The target is a plasmid stabilization protein from Pseudomonadota.

Target sequence: MKIVFEPLARAEFIEAARWYAAEAGRIYAADFRNEVHRTLTMASEHPAMGTPANNNTRQLVVHRYPYSIVYRTASETLHVIAVAHHSRRPGYWVGRR

Starting nanobody, numbered sequentially: EVQLVESGGGLVQPGGSLTLSCAASGFTIDGRINAWYRQAPGKKRELVAGILTSGDLEYMDSVKGRFTISRDNAKNSVYLQMNSLRAEDTAVYYCATLNPEGLKEGEVWGQGTLVTVSS

Predicted starting complex, target first:
């Protein structure tokens, strides 16, 4: 299944990786990127595995990190709607397509 | 007691080799980020090499091809093989175990081992 980051989700992913690099060190940023990639692979292979969420989305927790991947599937494409830090209000992405 | 103890540092000539060892006690290193850092006098501490939780390896550019990080889970130990040593590799080398959930609070650090590369 093809994976596409929506613009705001891409920005959130980049921002999160930059935050780990600046706050904790580049090895944490590298580890975070790897765990996001593994989460996306799991969602792509098993799209119904994610917990249902607002606005016809599903979410999976990124292992060891306080982030969830919020996604939706359409036409054999997995759309990443948000890379959501757990401190954000649940469903803040519902205004996104 | 949670502890990391480095060993294997010393004086070596340029072009020489050393193997650094890091023994963990009080916890297991498996499933964690394991890293070697170094700090030269008057410089900031910098990442040298790491093993990510995935098992993937990270190296700083200046040591790629010369240094190899490895882990032996049965011995609860992390190693740094350093080859083709240069004067700029002179530093105190630190072993660290890092935990993304705790960040700085979840880190375990050794006391360091000195490596001197000099003619």
């Amino acid at each position: 299944m093809k994976i596409v980051f929506e613009p705001l989700a891409r920005a959130e992913f980049i921002e999160a990786a930059r935050w780990y690099a600046a706050e904790a060190g580049r090895i944490y940023a590298a580890d975070f990127r790897n765990e996001v990639h593994r989460t996306l692979t799991m969602a792509s292979e098993h799209p119904a595995m994610g917990t249902p969420a607002n606005n016809n989305t599903r979410q999976l927790v990124v292992h060891r990190y306080p982030y969830s991947i919020v996604y939706r599937t359409a036409s054999e494409t997995l759309h990443v709607i948000a890379v959501a830090h757990h401190s954000r209000r649940p469903g803040y992405w519902v205004g996104r397509r | 007691e949670v502890q990391l103890v480095e060993s294997g540092g010393g004086l070596v000539q340029p072009g020489g080799s050393l193997t650094l060892s890091c023994a963990a006690s009080g916890f297991t290193i498996d499933g964690r980020i394991n890293a070697w850092y170094r700090q030269a006098p008057g410089k900031k501490r910098e990442l040298v090499a790491g093993i990510l939780t995935s098992g993937d390896l990270e190296y700083m550019d200046s040591v790629k091809g010369r240094f190899t990080i490895s882990r032996d889970n049965a011995k609860n130990s992390v190693y740094l093989q350093m080859n083709s040593l240069r004067a700029e590799d002179t530093a105190v080398y630190y072993c660290a175990t890092l935990n993304p959930e705790g960040l700085k609070e979840g880190e375990v650090w050794g006391q360091g081992t000195l490596v001197t590369v000099s003619s």

All structures and binding effects described here are computed predictions, with no experimental measurement behind them.

## Step 1: T53D+S54T

With T53D+S54T, the binder is expected to bind far less tightly. In the starting CDR2, T53 hydrogen-bonds to target D31 and E35, and S54 to target N34. The variant cannot be placed reliably, but exchanging threonine's hydroxyl for a carboxylate beside acidic residues plausibly disrupts this network. The starting design remains the running best.

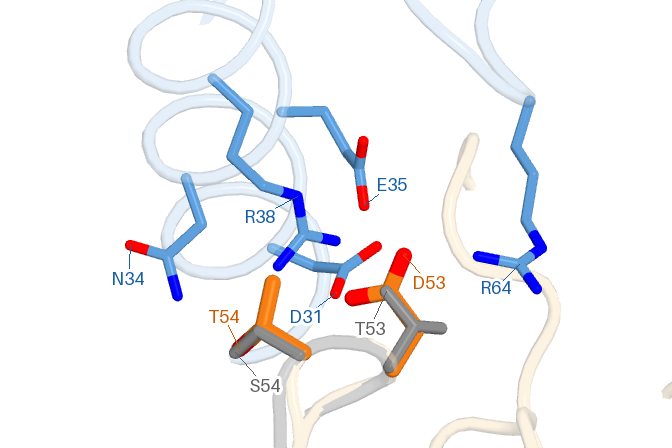
T53D+S54T overlaid on the earlier pose, with old side chains gray, new ones orange and target residues, including D31, N34 and E35, blue. These views use one predicted model apiece and draw its polar contacts as dashes; a bond that most other predictions lack is treated as absent in the text.

## Step 2: D56S+N99Q+E101P+L103Y

The predicted effect of D56S+N99Q+E101P+L103Y on binding is strongly negative. Beforehand, binder D56 hydrogen-bonds to target N34, and L103 in CDR3 rests against target W19, Y20 and Y28; binder N99 and E101 make only marginal contact. The new geometry is uncertain, so no single substitution can be blamed.

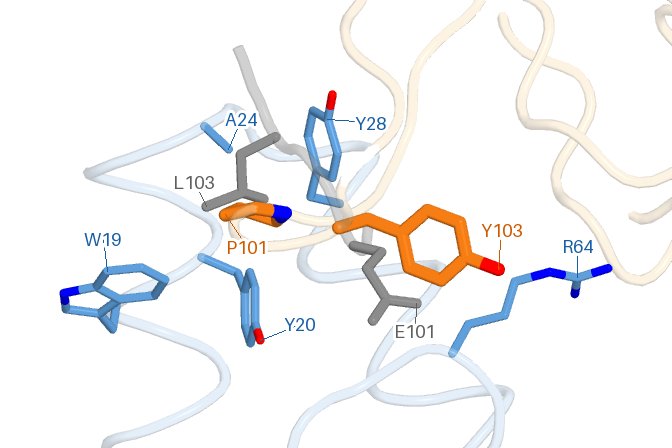
E101P+L103Y overlaid on the earlier pose, near target W19, Y20, Y28 and R64.

## Step 3: E101R+L103D

The E101R+L103D variant is dropped, as it is predicted to bind worse. Its contacts are unresolved, but both changes look chemically unsuitable: aspartate brings a charge to the aromatic patch that leucine covered, and arginine replaces a glutamate near the target's positive R64.

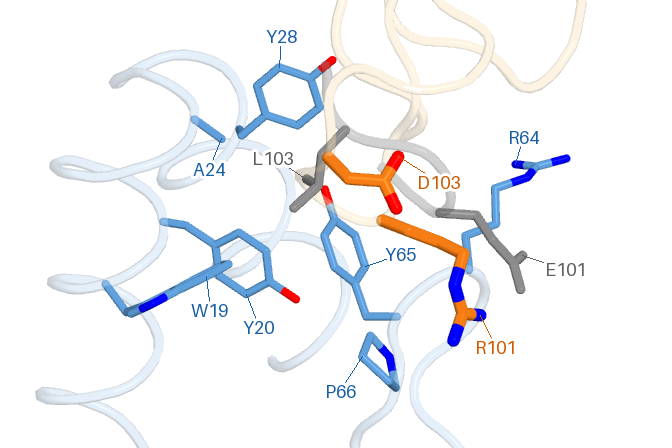
E101R+L103D with target W19, Y20, Y28 and R64.

## Step 4: E58L+N99R

Carrying E58L+N99R, the binder is predicted to underperform the running best. Leucine cannot reproduce the salt bridge from E58 to target R26, while arginine adds bulk and charge where N99 grazed target Y28. No dependable pose emerges to distinguish these possible costs.

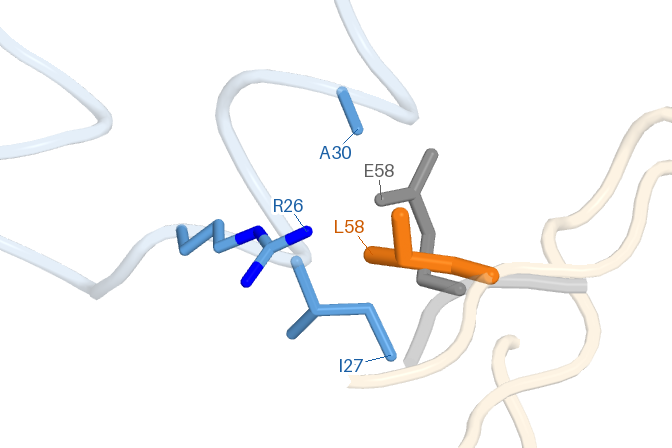
E58L with target R26, I27 and A30.

## Step 5: S54Y+L103F

With S54Y+L103F, the binder is expected to bind about as tightly. Binder Y54 exchanges the hydrogen bond to target N34 for contact with E35 and R38, and binder T53 loses its bond to E35. In CDR3, F103 retains target W19 and Y20 but trades Y28 for A24. Gains and losses may cancel, and neither substitution is kept.

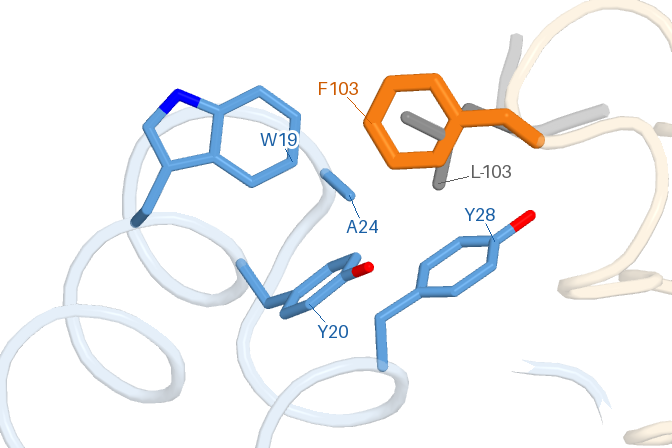
L103F with target W19, Y20, A24 and Y28.

## Step 6: I33Y+Y59D+L98W+L103M

The computed effect of I33Y+Y59D+L98W+L103M is negative. In the running best, I33 lies against target I27 and D31, L98 against target Y28, and L103 on the aromatic patch, while Y59 skims target R26. Larger rings at 33 and 98 may crowd the helix, although the variant's placement is too uncertain to confirm this.

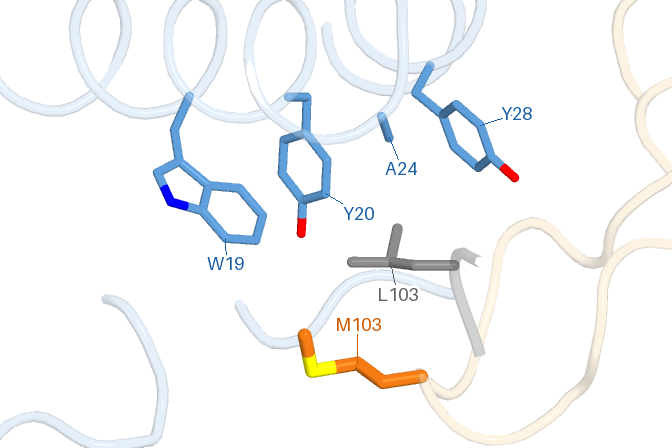
L103M overlaid on the earlier pose, near target W19, Y20 and Y28.

## Step 7: D30S+R32Y

The D30S+R32Y variant is predicted to bind better and becomes the running best. Neither original CDR1 residue contacts the target steadily, nor does S30. The new Y32 lightly touches target R64, and binder E101 gains a salt bridge to that arginine. Removing a nearby positive charge may make R64 easier to engage, though the substitutions are not tested separately.

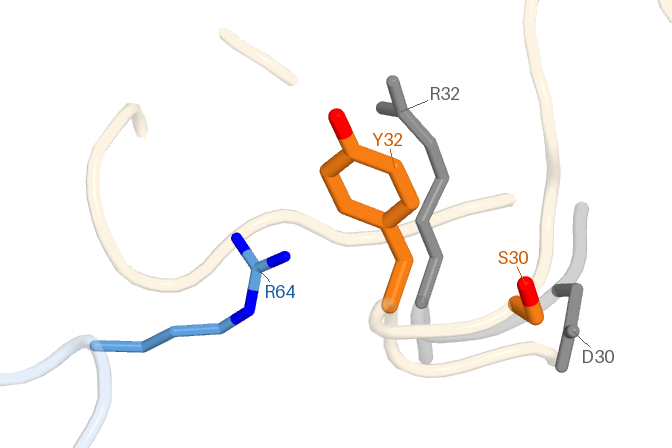
D30S+R32Y with target R64.

## Step 8: L52R+T53D+S54A+L103F

Modelled with L52R+T53D+S54A+L103F, the binder falls far short of the running best. No trustworthy pose results. Since F103 was tolerated in step 5, the likelier cause lies in CDR2, where L52 covered target I27, A30 and D31, and the hydroxyl-bearing T53 and S54 bonded to target D31, E35 and N34.

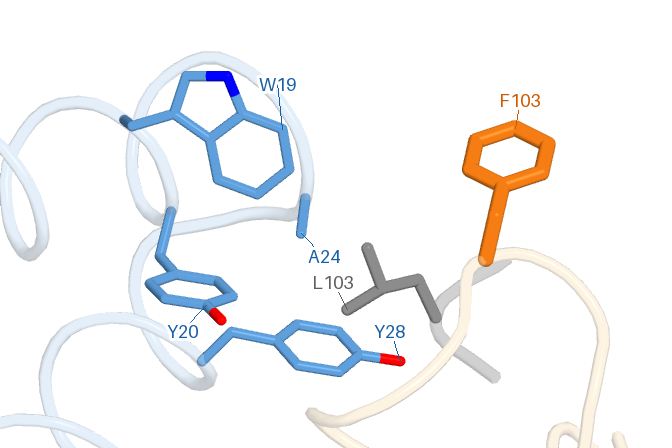
L103F overlaid on the earlier pose, near target W19, Y20 and Y28.

## Step 9: S54Q+P100M

With S54Q+P100M, the binder is expected to bind much less tightly. Previously, S54 bonds to target N34 and P100 sits against target Y65; their replacements cannot be located with confidence. Losing proline may loosen CDR3, but a cost from glutamine is also possible.

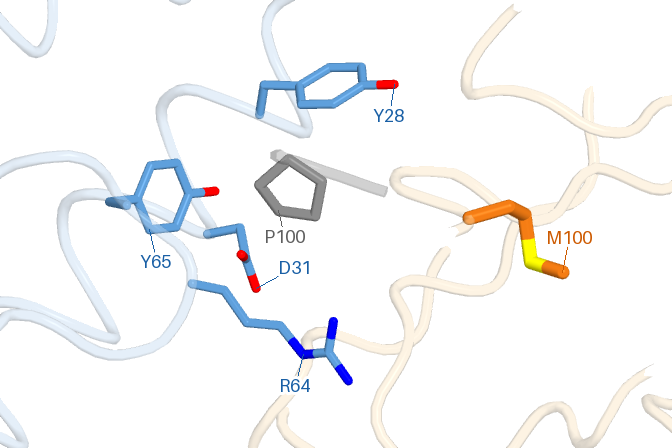
P100M overlaid on the earlier pose, near target Y28, R64 and Y65.

## Step 10: D56N

The predicted effect of D56N is positive, and it joins the running best. The hydrogen bond to target N34 fades to a slight touch, and binder T53 loses its packing against target D31 and its bond to E35. These contacts do not explain the gain. One possibility is that a neutral amide better suits a helix bearing acidic residues.

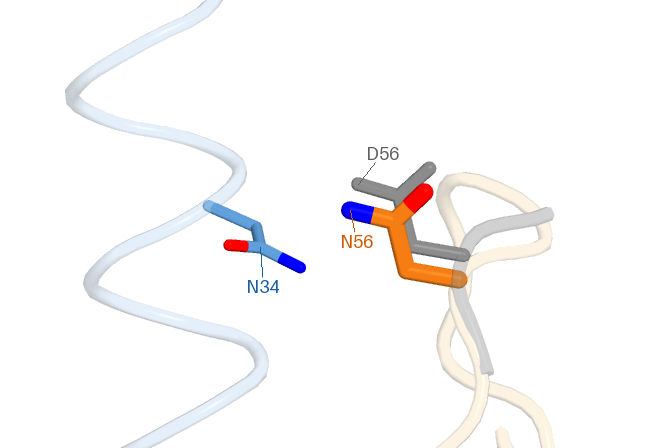
D56N with target N34.

## Step 11: E105K+G106S

The E105K+G106S variant brings no clear predicted gain or loss and is set aside. Neither CDR3 position has a persistent target contact before or after, which may explain why even a charge reversal is tolerated. Elsewhere, binder E58 loses contact with target A30.

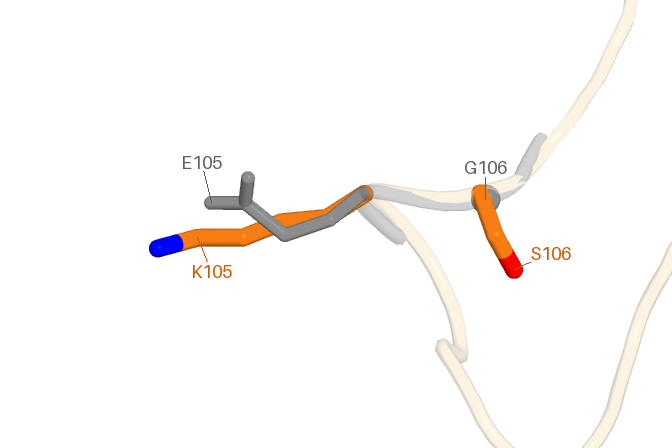
E105K+G106S, with no target residue close enough to draw.

## Step 12: L103F+G106N

Assessed with L103F+G106N, the binder is predicted to perform like the running best, which stays unchanged. Binder F103 keeps target W19 and Y20 and reaches E23 and A24, but leaves Y28, which binder P100 now contacts. Like the glycine it replaces, N106 has no steady partner. The larger ring seems to redistribute contact without a net benefit.

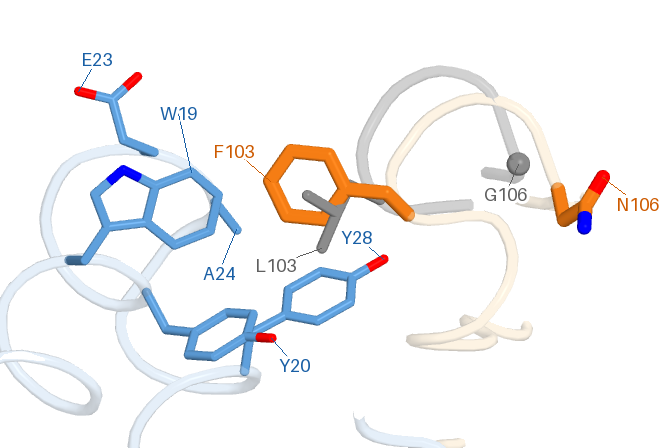
L103F+G106N with target W19, Y20, E23, A24 and Y28.

## Step 13: E58L+L103F+K104P+E105K

With E58L+L103F+K104P+E105K, the binder is expected to bind more tightly, and all four are carried forward. Position 58 shifts from target A30 to I27, a natural partner for leucine. Binder F103 keeps target W19 and Y28 and trades Y20 for A24, which position 104 releases; position 105 remains unengaged.

Elsewhere, binder N56 gains a hydrogen bond to target N34, and binder M60 and P100 meet target R26 and R64, respectively. Improved nonpolar fit and a stiffer CDR3 may contribute, but no substitution earns individual credit. E58L also appeared in the weaker variant of step 4, so the accompanying changes seem to matter.

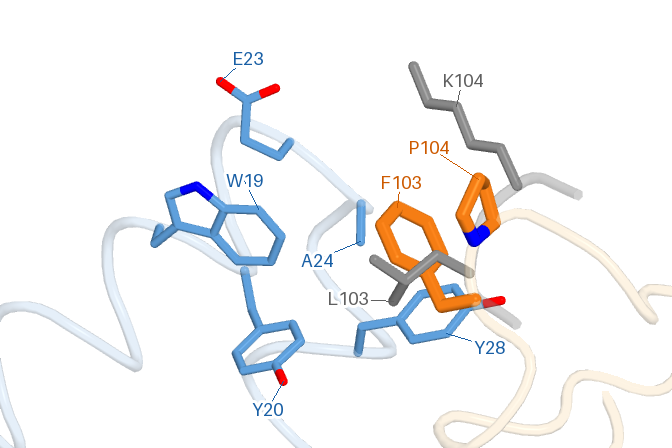
L103F+K104P with target W19, Y20, A24 and Y28.

## Step 14: I33V+G50N+L52T+S54H

The modelled effect of I33V+G50N+L52T+S54H is strongly negative. In the running best, I33, L52 and, marginally, G50 converge on target I27, while S54 engages target N34 and R38. The variant's binding mode is unclear, but shrinking the hydrophobic side chains and adding polar groups probably degrades this cluster.

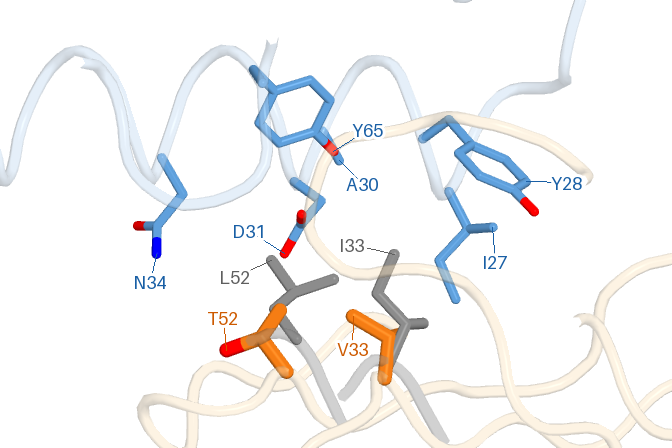
I33V+L52T overlaid on the earlier pose, near target I27, A30, D31 and N34.

## Step 15: L52Y+T53S

The L52Y+T53S variant is dropped, with far worse predicted binding. Binder Y52 retains target I27 and D31 and bonds to the I27 backbone, but gives up A30 and N34. Binder S53 holds none of threonine's contacts with target D31 and E35. Binder S54 also loses target N34 and R38, and Y32 loses target R64. The new hydrogen bond apparently cannot offset this wider disruption.

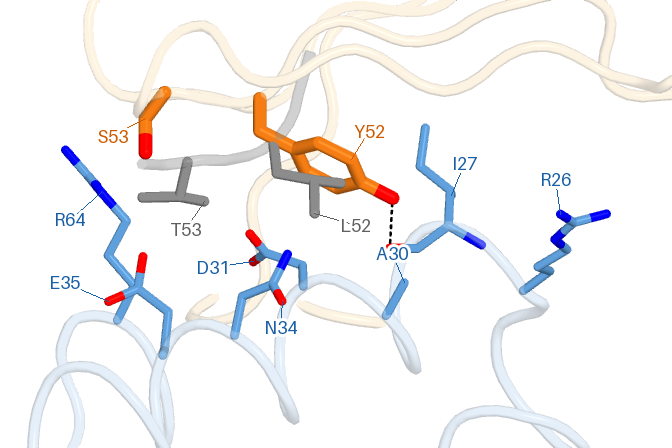
L52Y+T53S with target I27, A30, D31, N34 and E35.

## Step 16: T53K

Bearing T53K alone, the binder is predicted to underperform the running best by a wide margin. Lysine preserves the backbone hydrogen bond to target D31, replaces the side-chain bond with a salt bridge, and reaches the backbone of target H63. However, binder P100 loses its contact and E101 its salt bridge with target R64, while binder L58 replaces M60 against target R26. The long side chain may disturb the neighbouring R64 contacts despite its complementary charge.

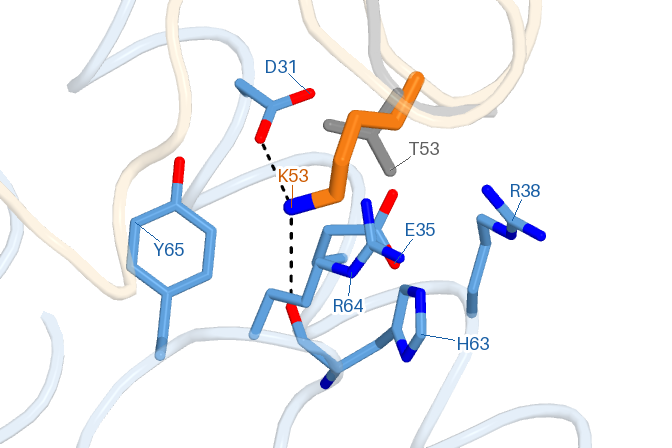
T53K with target D31, E35, H63 and R64.

## The resulting design

The overall best design comes from step 13 and carries D30S+R32Y+D56N+E58L+L103F+K104P+E105K. It is predicted to bind far better than the starting nanobody, with a confidently modelled interface.

Final sequence: EVQLVESGGGLVQPGGSLTLSCAASGFTISGYINAWYRQAPGKKRELVAGILTSGNLLYMDSVKGRFTISRDNAKNSVYLQMNSLRAEDTAVYYCATLNPEGFPKGEVWGQGTLVTVSS

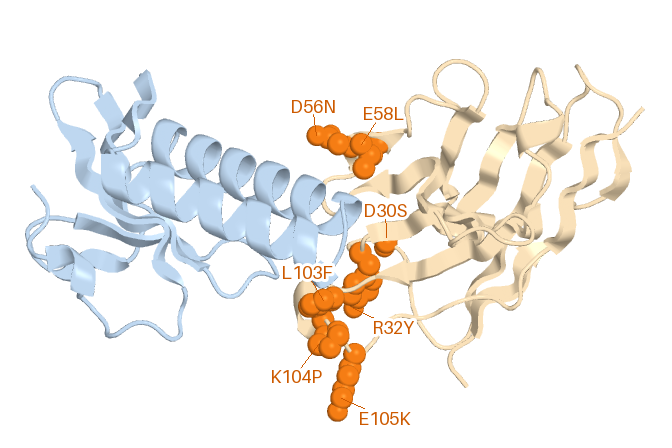
The final complex, with the target pale blue, the binder pale orange and side chains that differ from the start as orange spheres.

The predictions favor aliphatic side chains around target I27, supplied by binder I33, L47, L52 and L58. Beside them, they favor compact, neutral hydrogen-bonding residues: binder T53 for target D31, and binder S54 and N56 for target N34. Position 103 suits leucine or phenylalanine against the target's aromatic patch, with binder L98 and E107 also engaging target Y28. The target's R64 is held by the binder's G31 backbone, Y32, P100 and acidic E101.

The clearest change to avoid is replacing T53, since every variant that does so is predicted to bind far worse. Combined substitutions also argue, less directly, against altering I33, L52 or P100, or placing a charge at 103. Added bonds are not favored when they come at the expense of the existing contacts with target D31, N34 and R64.